Antibody mutations at a helical site on a DUF1127 protein

A glycine in a short loop between helices marked the site on the target, a DUF1127 domain-containing protein from Rhodobacterales. The binder was an antibody Fv, numbered here sequentially along each chain. All structures and changes in binding were computed, and none was checked by experiment.

Target: MACATNIHSPQARAADRLAAWWDTLQEAINRRLMMRRTVRELNQLSDRELSDLGIARYEIRRIAWHAAYGK

Starting Fv: VH: QVQLQQSGAELVKPGASVKLSCTPSGFDITKKSIQWVKQRPEQGLEWIGRIVPRYDYTKYDPKFQGKATITADTSSNTAYLQLSSLTSEDTAVYYCASYRRDPETDEILGYWGQGTTVTVSS VL: DIEMTQSPSSLGVSVGEKVTMSCKSSQNLFDSSLNKNELAWYQQKPGQSPKLLIYWASTRASGVPDRFTGTGSGTDFTLTISSVKAEDLAVYYCQQDLNGTITFGAGTKLELK

Computed backbone of the complex, before any changes:
Amino acid sequence: MACATNIHSPQARAADRLAAWWDTLQEAINRRLMMRRTVRELNQLSDRELSDLGIARYEIRRIAWHAAYGK
Amino acid sequence: QVQLQQSGAELVKPGASVKLSCTPSGFDITKKSIQWVKQRPEQGLEWIGRIVPRYDYTKYDPKFQGKATITADTSSNTAYLQLSSLTSEDTAVYYCASYRRDPETDEILGYWGQGTTVTVSS
Amino acid sequence: DIEMTQSPSSLGVSVGEKVTMSCKSSQNLFDSSLNKNELAWYQQKPGQSPKLLIYWASTRASGVPDRFTGTGSGTDFTLTISSVKAEDLAVYYCQQDLNGTITFGAGTKLELK
Repeated sequence: MACATNIHSPQARAADRLAAWWDTLQEAINRRLMMRRTVRELNQLSDRELSDLGIARYEIRRIAWHAAYGK
Repeated sequence: QVQLQQSGAELVKPGASVKLSCTPSGFDITKKSIQWVKQRPEQGLEWIGRIVPRYDYTKYDPKFQGKATITADTSSNTAYLQLSSLTSEDTAVYYCASYRRDPETDEILGYWGQGTTVTVSS
Repeated sequence: DIEMTQSPSSLGVSVGEKVTMSCKSSQNLFDSSLNKNELAWYQQKPGQSPKLLIYWASTRASGVPDRFTGTGSGTDFTLTISSVKAEDLAVYYCQQDLNGTITFGAGTKLELK
């Protein structure tokens, strides 16, 4: 902890901000990919398969959004 | 043979919370939805909500928003109903239910748990 | 949103009698994507869990005797028992499952005279 490089340097603060930005970007990409995969999966189900899951076809995008972004 | 096994009876005090469980045998909950239904003594059936465990998607009757929380643990094949801020109005039998459609015969087989009695007493 | 009204609330019958009971919904229950009415009937005997009798308004569930008949469409539905047996004494509930929400009727109690 005390050996953190250049804690007060502009370069160290910039590196910390870039790492945080990369983590945020990577999470956003992962959530979008999950939403797209979920929409694709649910759209491929027949009306009967959706009914077995208790899902209406018009709910597909809402469910996919929830799976990716909601809690 | 499919069975929905529910947890045992609960005697709880007003203001407390309780968490009920529902474990199917004979099917994977990630392939079905699980419904929760309330029945007060000598009263009719009230739908609380459902969960689609595969997507952790829940939908509630507005009357139960803030009262009920439905969850599932797919690794244990178990759905849960949590009731908060219990009052005498929450004294009831609580059922879980699920439906299975046979794709070849187009029949729907309905499965209900045995029910869990929750008694809220001072 | 969708209200389900059952009538009568109770019905006294003799064994062997034909009985009918009504269920009306506040909205049309026809689901065009399934081409089915999303209406079910349940039987609940004292101290037991509900049992599915009829789904899609008129289709008998597996193992349900053919004396039970569901009819109707849209907003008006009827359950008929052609010849009541003692074992049919129960409360009967209708239930809608349109648009991902479920509503039960208040029930019709079938009793011996």

Initially, heavy Arg50 hydrogen-bonded to the backbone of that glycine, target Gly54. Heavy CDR-H2 lay against target Glu41, Leu42, Ile63 and His66, while CDR-H3 met target Arg48 and Asp52. Each round mutated the parent sequence, meaning the best design so far.

1. Heavy p.Arg50Lys/p.Val52Ile/p.Tyr55Gln/p.Asp106Glu changed, respectively, the bond to target Gly54, packing against target Leu53 and Ile55, a ring touching target Thr38, Glu41, Leu42 and Ile63, and a salt bridge to target Arg48. Predicted affinity decreased. No reliable pose emerged to show which mutation mattered.

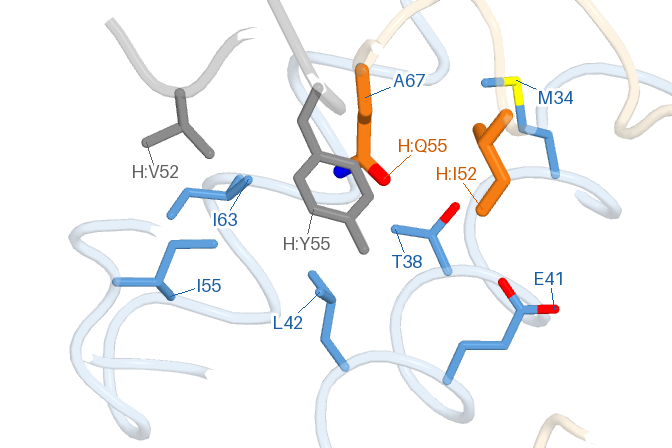
Heavy p.Val52Ile/p.Tyr55Gln near target Glu41, Leu42, Ile55 and Ile63, with old side chains gray, new ones orange and target residues blue. Each close-up shows one of several predicted models, with close polar atoms joined by dashes; the text follows the consensus of the predictions, so the two can differ.

2. Heavy p.Lys32Tyr/p.Tyr55Leu replaced a lysine grazing target Asp52 and Leu53, and the tyrosine hydrogen-bonded to target Glu41. The pair was predicted to strengthen binding and was carried forward. Heavy Tyr32 packed against target Asp52, whose backbone now bonded to that of heavy Ser33, and heavy Arg54 leaned on target Leu53. This closer fit may have outweighed the loose seating of heavy Leu55 and lost salt bridges to target Glu41, Asp52 and Glu59.

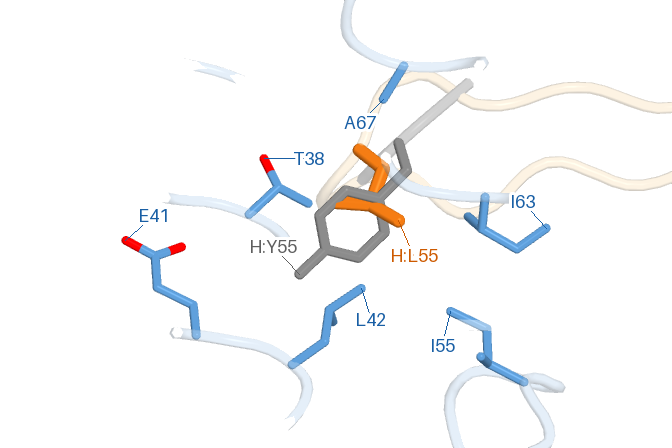
Heavy p.Tyr55Leu among target Thr38, Glu41, Leu42 and Ile63.

3. In heavy p.Thr30Met/p.Asp106Gln, the threonine had brushed target Leu53 and the aspartate had paired with target Arg48. Predicted affinity decreased sharply. The complex could not be modelled reliably, though losing the charge pair was a plausible cost.

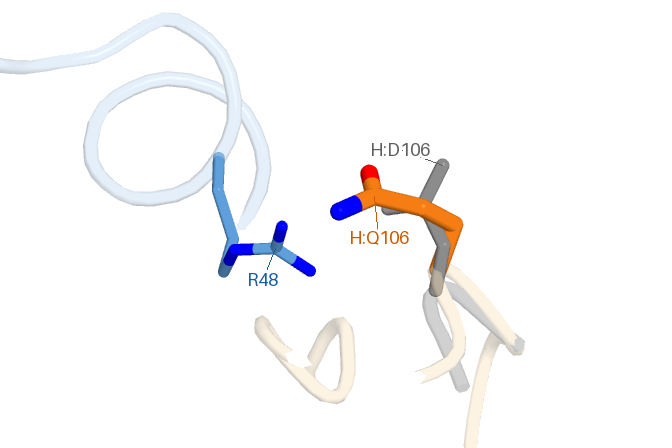
Heavy p.Asp106Gln beside target Arg48, overlaid on the parent's pose.

4. Heavy p.Tyr32Ile/p.Arg101Ser exchanged the ring on target Asp52 and an arginine lying along target Arg48 and Ser51. This was predicted to be harmless, without gain, so the parent sequence stayed. Heavy Ser101 kept the backbone bond to target Asp52 and added a side-chain hydrogen bond, perhaps offsetting the fainter contact of heavy Ile32.

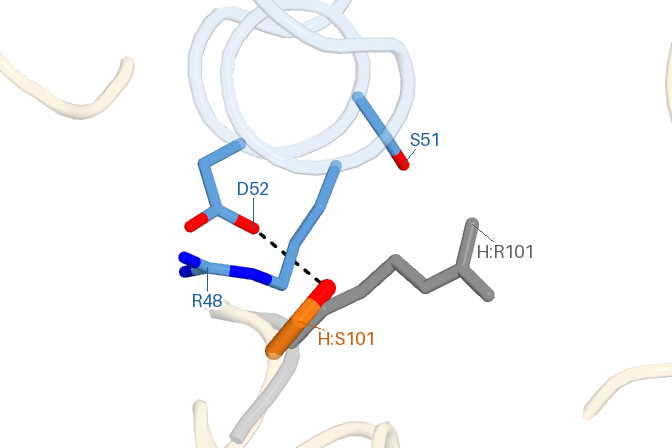
Heavy p.Arg101Ser with target Arg48, Ser51 and Asp52.

5. Heavy p.Tyr32Lys/p.Pro103Tyr altered residues resting on target Asp52 and Arg48, respectively. It was predicted to weaken binding greatly, and the pose was uncertain. Lysine had been compatible with the starting pose, so losing a loop-stiffening proline may have contributed.

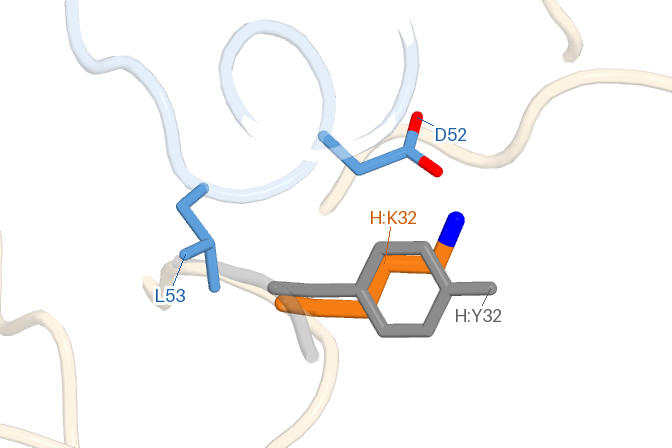
Heavy p.Tyr32Lys near target Asp52 and Leu53.

6. Heavy p.Arg101Tyr came with light p.Ser33His. The arginine had contacted target Arg48, Ser51 and Asp52, and the serine target Tyr58. The combination was predicted to be very harmful. Rigid rings may have crowded these spots, but there was no dependable pose to check.

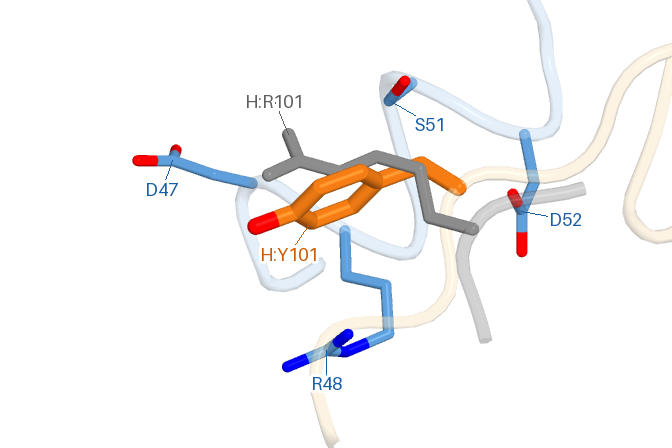
Heavy p.Arg101Tyr overlaid on the parent's pose, by target Arg48, Ser51 and Asp52.

7. Heavy p.Tyr32Trp/p.Tyr57Glu/p.Arg100Gly was combined with light p.Asn99Gly. Heavy Tyr57 had covered target Ile63 and His66, heavy Tyr32 and, faintly, Arg100 had met target Asp52, and light Asn99 had skimmed target Tyr58. A large decrease in predicted affinity followed, with no trustworthy pose. Placing a charge over nonpolar target Ile63 was one possible cause among several.

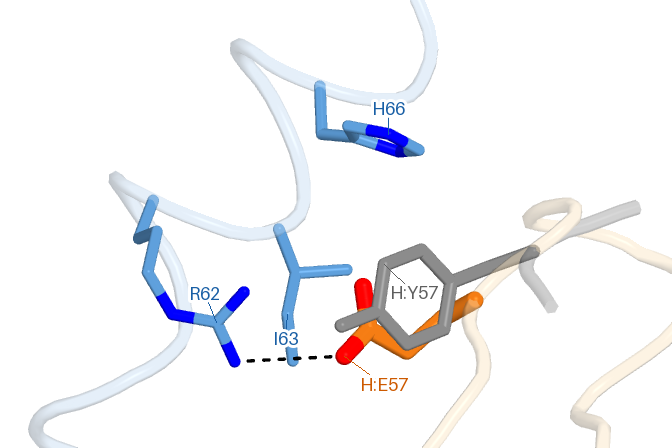
Heavy p.Tyr57Glu facing target Arg62, Ile63 and His66.

8. Heavy p.Tyr32Phe/p.Tyr57Asp changed the ring on target Asp52 and the ring on target Ile63 and His66. Binding was predicted to weaken severely, and the model did not settle. Since phenylalanine removed only a hydroxyl, suspicion fell mainly on the acid at heavy position 57.

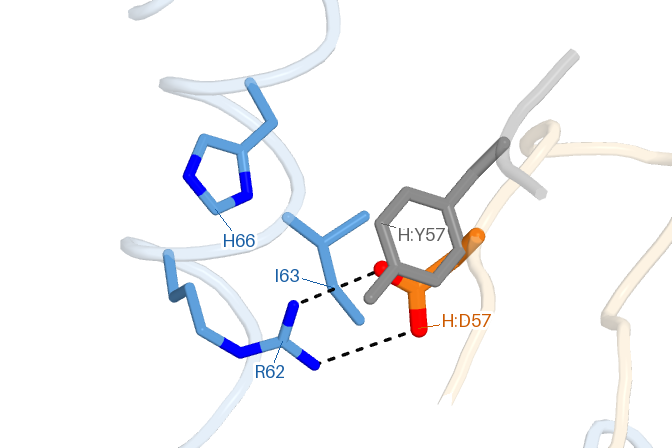
Heavy p.Tyr57Asp facing target Arg62, Ile63 and His66.

9. Heavy p.Leu55Tyr/p.Arg100Leu replaced a leucine loosely seated near target Thr38, Leu42 and Ile63, and an arginine just reaching target Asp52. Predicted affinity was essentially unchanged, and the parent sequence was retained. In a shifted pose, heavy Tyr55 regained its packing, it and heavy Arg54 bonded to target Glu41, and heavy Leu100 made no lasting contact. Heavy Tyr32 and Ser33 released target Asp52, suggesting an even trade.

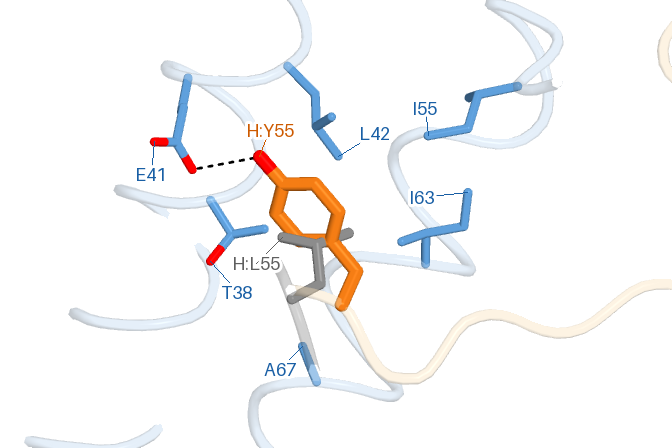
Heavy p.Leu55Tyr among target Thr38, Glu41, Leu42 and Ile63.

10. In heavy p.Arg54Gly/p.Tyr57Val, the arginine had lain against target Leu45 and Leu53, and the tyrosine against target Ile63 and His66. These mutations were predicted to be strongly harmful. No credible pose resulted, but the smaller residues probably buried less surface.

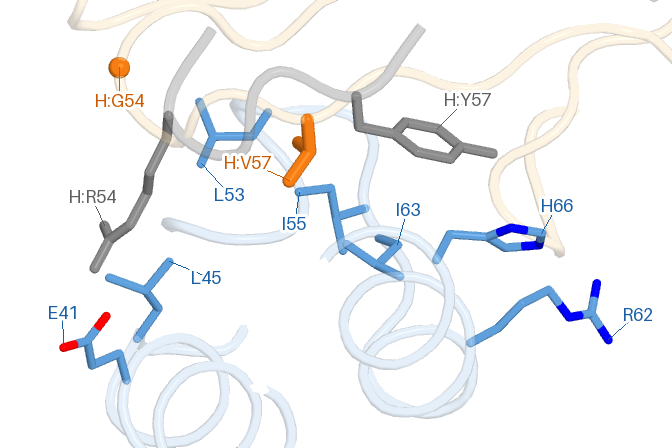
Heavy p.Arg54Gly/p.Tyr57Val with target Leu45, Leu53, Ile63 and His66.

11. Before heavy p.Ser33Ala/p.Leu55Tyr/p.Tyr57Trp/p.Gly110Val, the serine had shared a backbone bond with target Asp52, the leucine had grazed the patch around target Leu42, the tyrosine had covered target Ile63 and His66, and the glycine had lacked stable contact. The set was predicted to be helpful and entered the parent sequence. The pose shifted: heavy Trp57 also reached target Arg62, heavy Ala33 met target Leu53, and the heavy Asp56 backbone bonded to target His66. Heavy Tyr55 and Arg54 engaged target Glu41, heavy Tyr32 left target Asp52, and heavy Val110 had no steady partner. Restoring tyrosine had brought no net gain in round 9, so the broader tryptophan was a plausible, though not isolated, contributor.

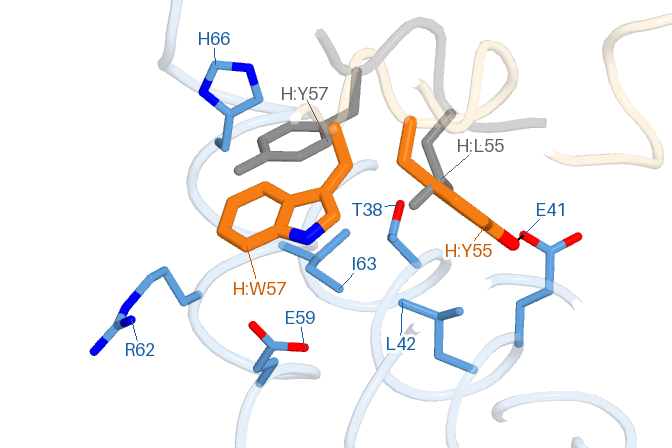
Heavy p.Leu55Tyr/p.Tyr57Trp with target Glu41, Leu42, Arg62, Ile63 and His66.

12. Heavy p.Tyr99Gln/p.Arg100Leu replaced a tyrosine in glancing contact with target Asp52 and an arginine with no regular target partner. Predicted affinity increased, and this became the parent sequence. Heavy Gln99 hydrogen-bonded to target Asp52, which heavy Arg101 left, and the heavy Asp106 backbone bonded to target Arg48. Heavy Leu100 lacked stable contact, making the glutamine amide the likelier contributor.

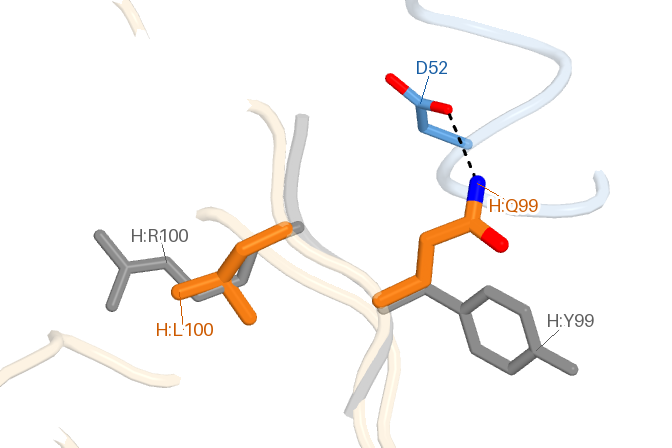
Heavy p.Tyr99Gln/p.Arg100Leu near target Asp52.

13. Heavy p.Tyr55Phe/p.Arg101Asp removed the hydroxyl bonded to target Glu41 and an arginine packed against target Arg48 despite their like charges. Predicted affinity decreased steeply. Heavy Phe55 kept only target Thr38 and Leu42, while heavy Asp101 bridged to target Arg48 but sat near target Asp52. Leucine had managed without the hydroxyl, so repulsion between the acids may have mattered more.

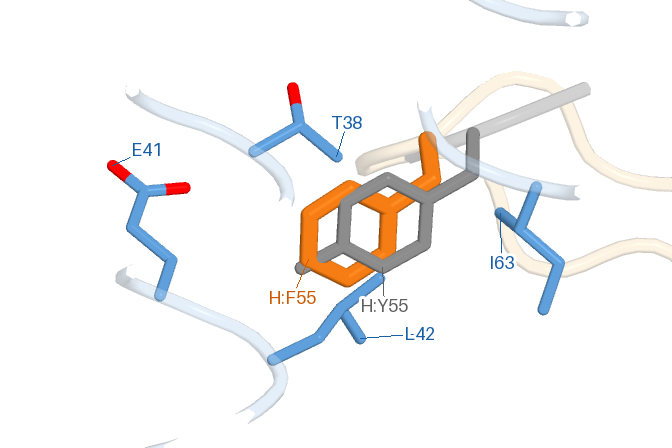
Heavy p.Tyr55Phe among target Thr38, Glu41, Leu42 and Ile63.

14. Heavy p.Arg54Trp/p.Ile108Tyr accompanied light p.Leu34Met/p.Gly100Val. In that order, the old residues had bridged to target Glu41, brushed target Arg48, rested on target Asp47, Arg48 and Ser51, and skimmed target Gly54. The set was predicted to weaken binding substantially. Without a reliable pose, added bulk and the lost salt bridge remained guesses.

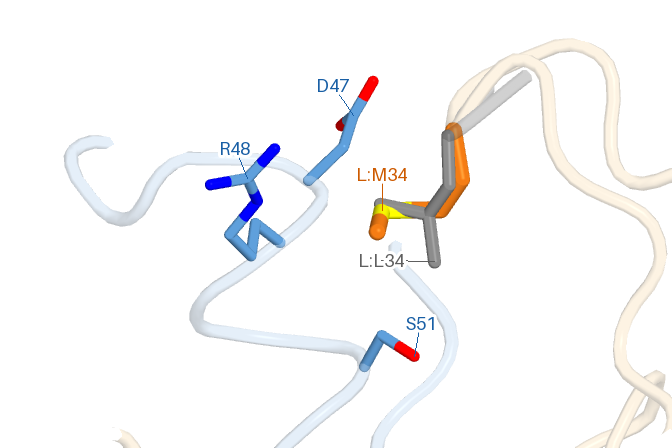
Light p.Leu34Met beside target Asp47, Arg48 and Ser51.

15. Heavy p.Arg101Asn/p.Asp106Gly/p.Ile108Thr and light p.Leu34Tyr changed residues that all touched target Arg48, the aspartate through a salt bridge. Together they were predicted to be harmful. New hydrogen bonds joined heavy Asn101 to target Arg48 and Asp52, heavy Thr108 to target Arg48, and light Tyr34 to target Ser51. These apparently did not repay the lost charge pair and packing.

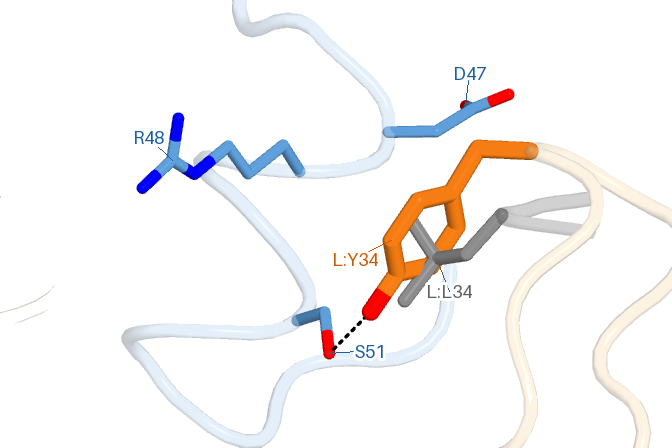
Light p.Leu34Tyr beside target Asp47, Arg48 and Ser51.

16. Heavy p.Arg50Tyr and light p.Ser33Asp replaced an arginine bonded to the backbone of target Leu53 and Gly54, and a serine against target Asp47. The predicted decrease in affinity was large. Heavy Tyr50 held only target Gly54, light Asp33 faced target Asp47, and the shifted pose lost hydrogen bonds to target Arg48, Ser51 and Asp52. Both charge repulsion and a poorer hold on the loop may have contributed.

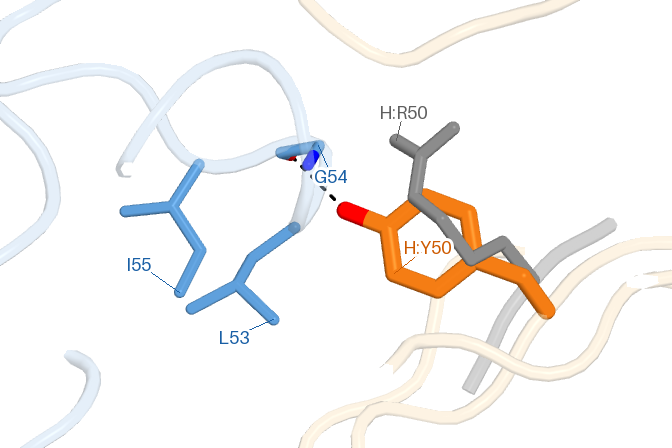
Heavy p.Arg50Tyr at target Leu53, Gly54 and Ile55.

The best design came from round 12 and was predicted to bind far more strongly than the start. It carried heavy p.Lys32Tyr/p.Ser33Ala/p.Tyr57Trp/p.Tyr99Gln/p.Arg100Leu/p.Gly110Val and an unchanged light chain.

Final Fv: VH: QVQLQQSGAELVKPGASVKLSCTPSGFDITKYAIQWVKQRPEQGLEWIGRIVPRYDWTKYDPKFQGKATITADTSSNTAYLQLSSLTSEDTAVYYCASQLRDPETDEILVYWGQGTTVTVSS VL: DIEMTQSPSSLGVSVGEKVTMSCKSSQNLFDSSLNKNELAWYQQKPGQSPKLLIYWASTRASGVPDRFTGTGSGTDFTLTISSVKAEDLAVYYCQQDLNGTITFGAGTKLELK

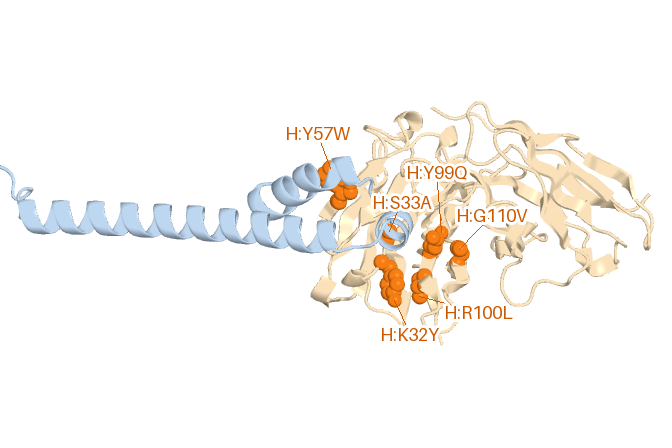
The final complex, with the target pale blue, the binder pale orange and side chains differing from the start as orange spheres.

The predictions favored an interface led by the heavy chain, although no mutation was tested alone. In CDR-H2, they favored heavy Arg50 donating hydrogen bonds to the target loop, heavy Arg54 pairing with target Glu41, and a broad aromatic at heavy 57 over target Arg62, Ile63 and His66. Heavy 55 suited tyrosine, which combined nonpolar packing with a bond to target Glu41, though leucine served in another pose.

Around target Asp52 and Arg48, they favored a neutral hydrogen-bond donor at heavy 99, aspartate at heavy 106 and leucine packing at light 34. They disfavored designs with acidic or small residues at heavy 57, new acids beside target Asp47 or Asp52, or neutral hydrogen bonds in place of the salt bridge to target Arg48.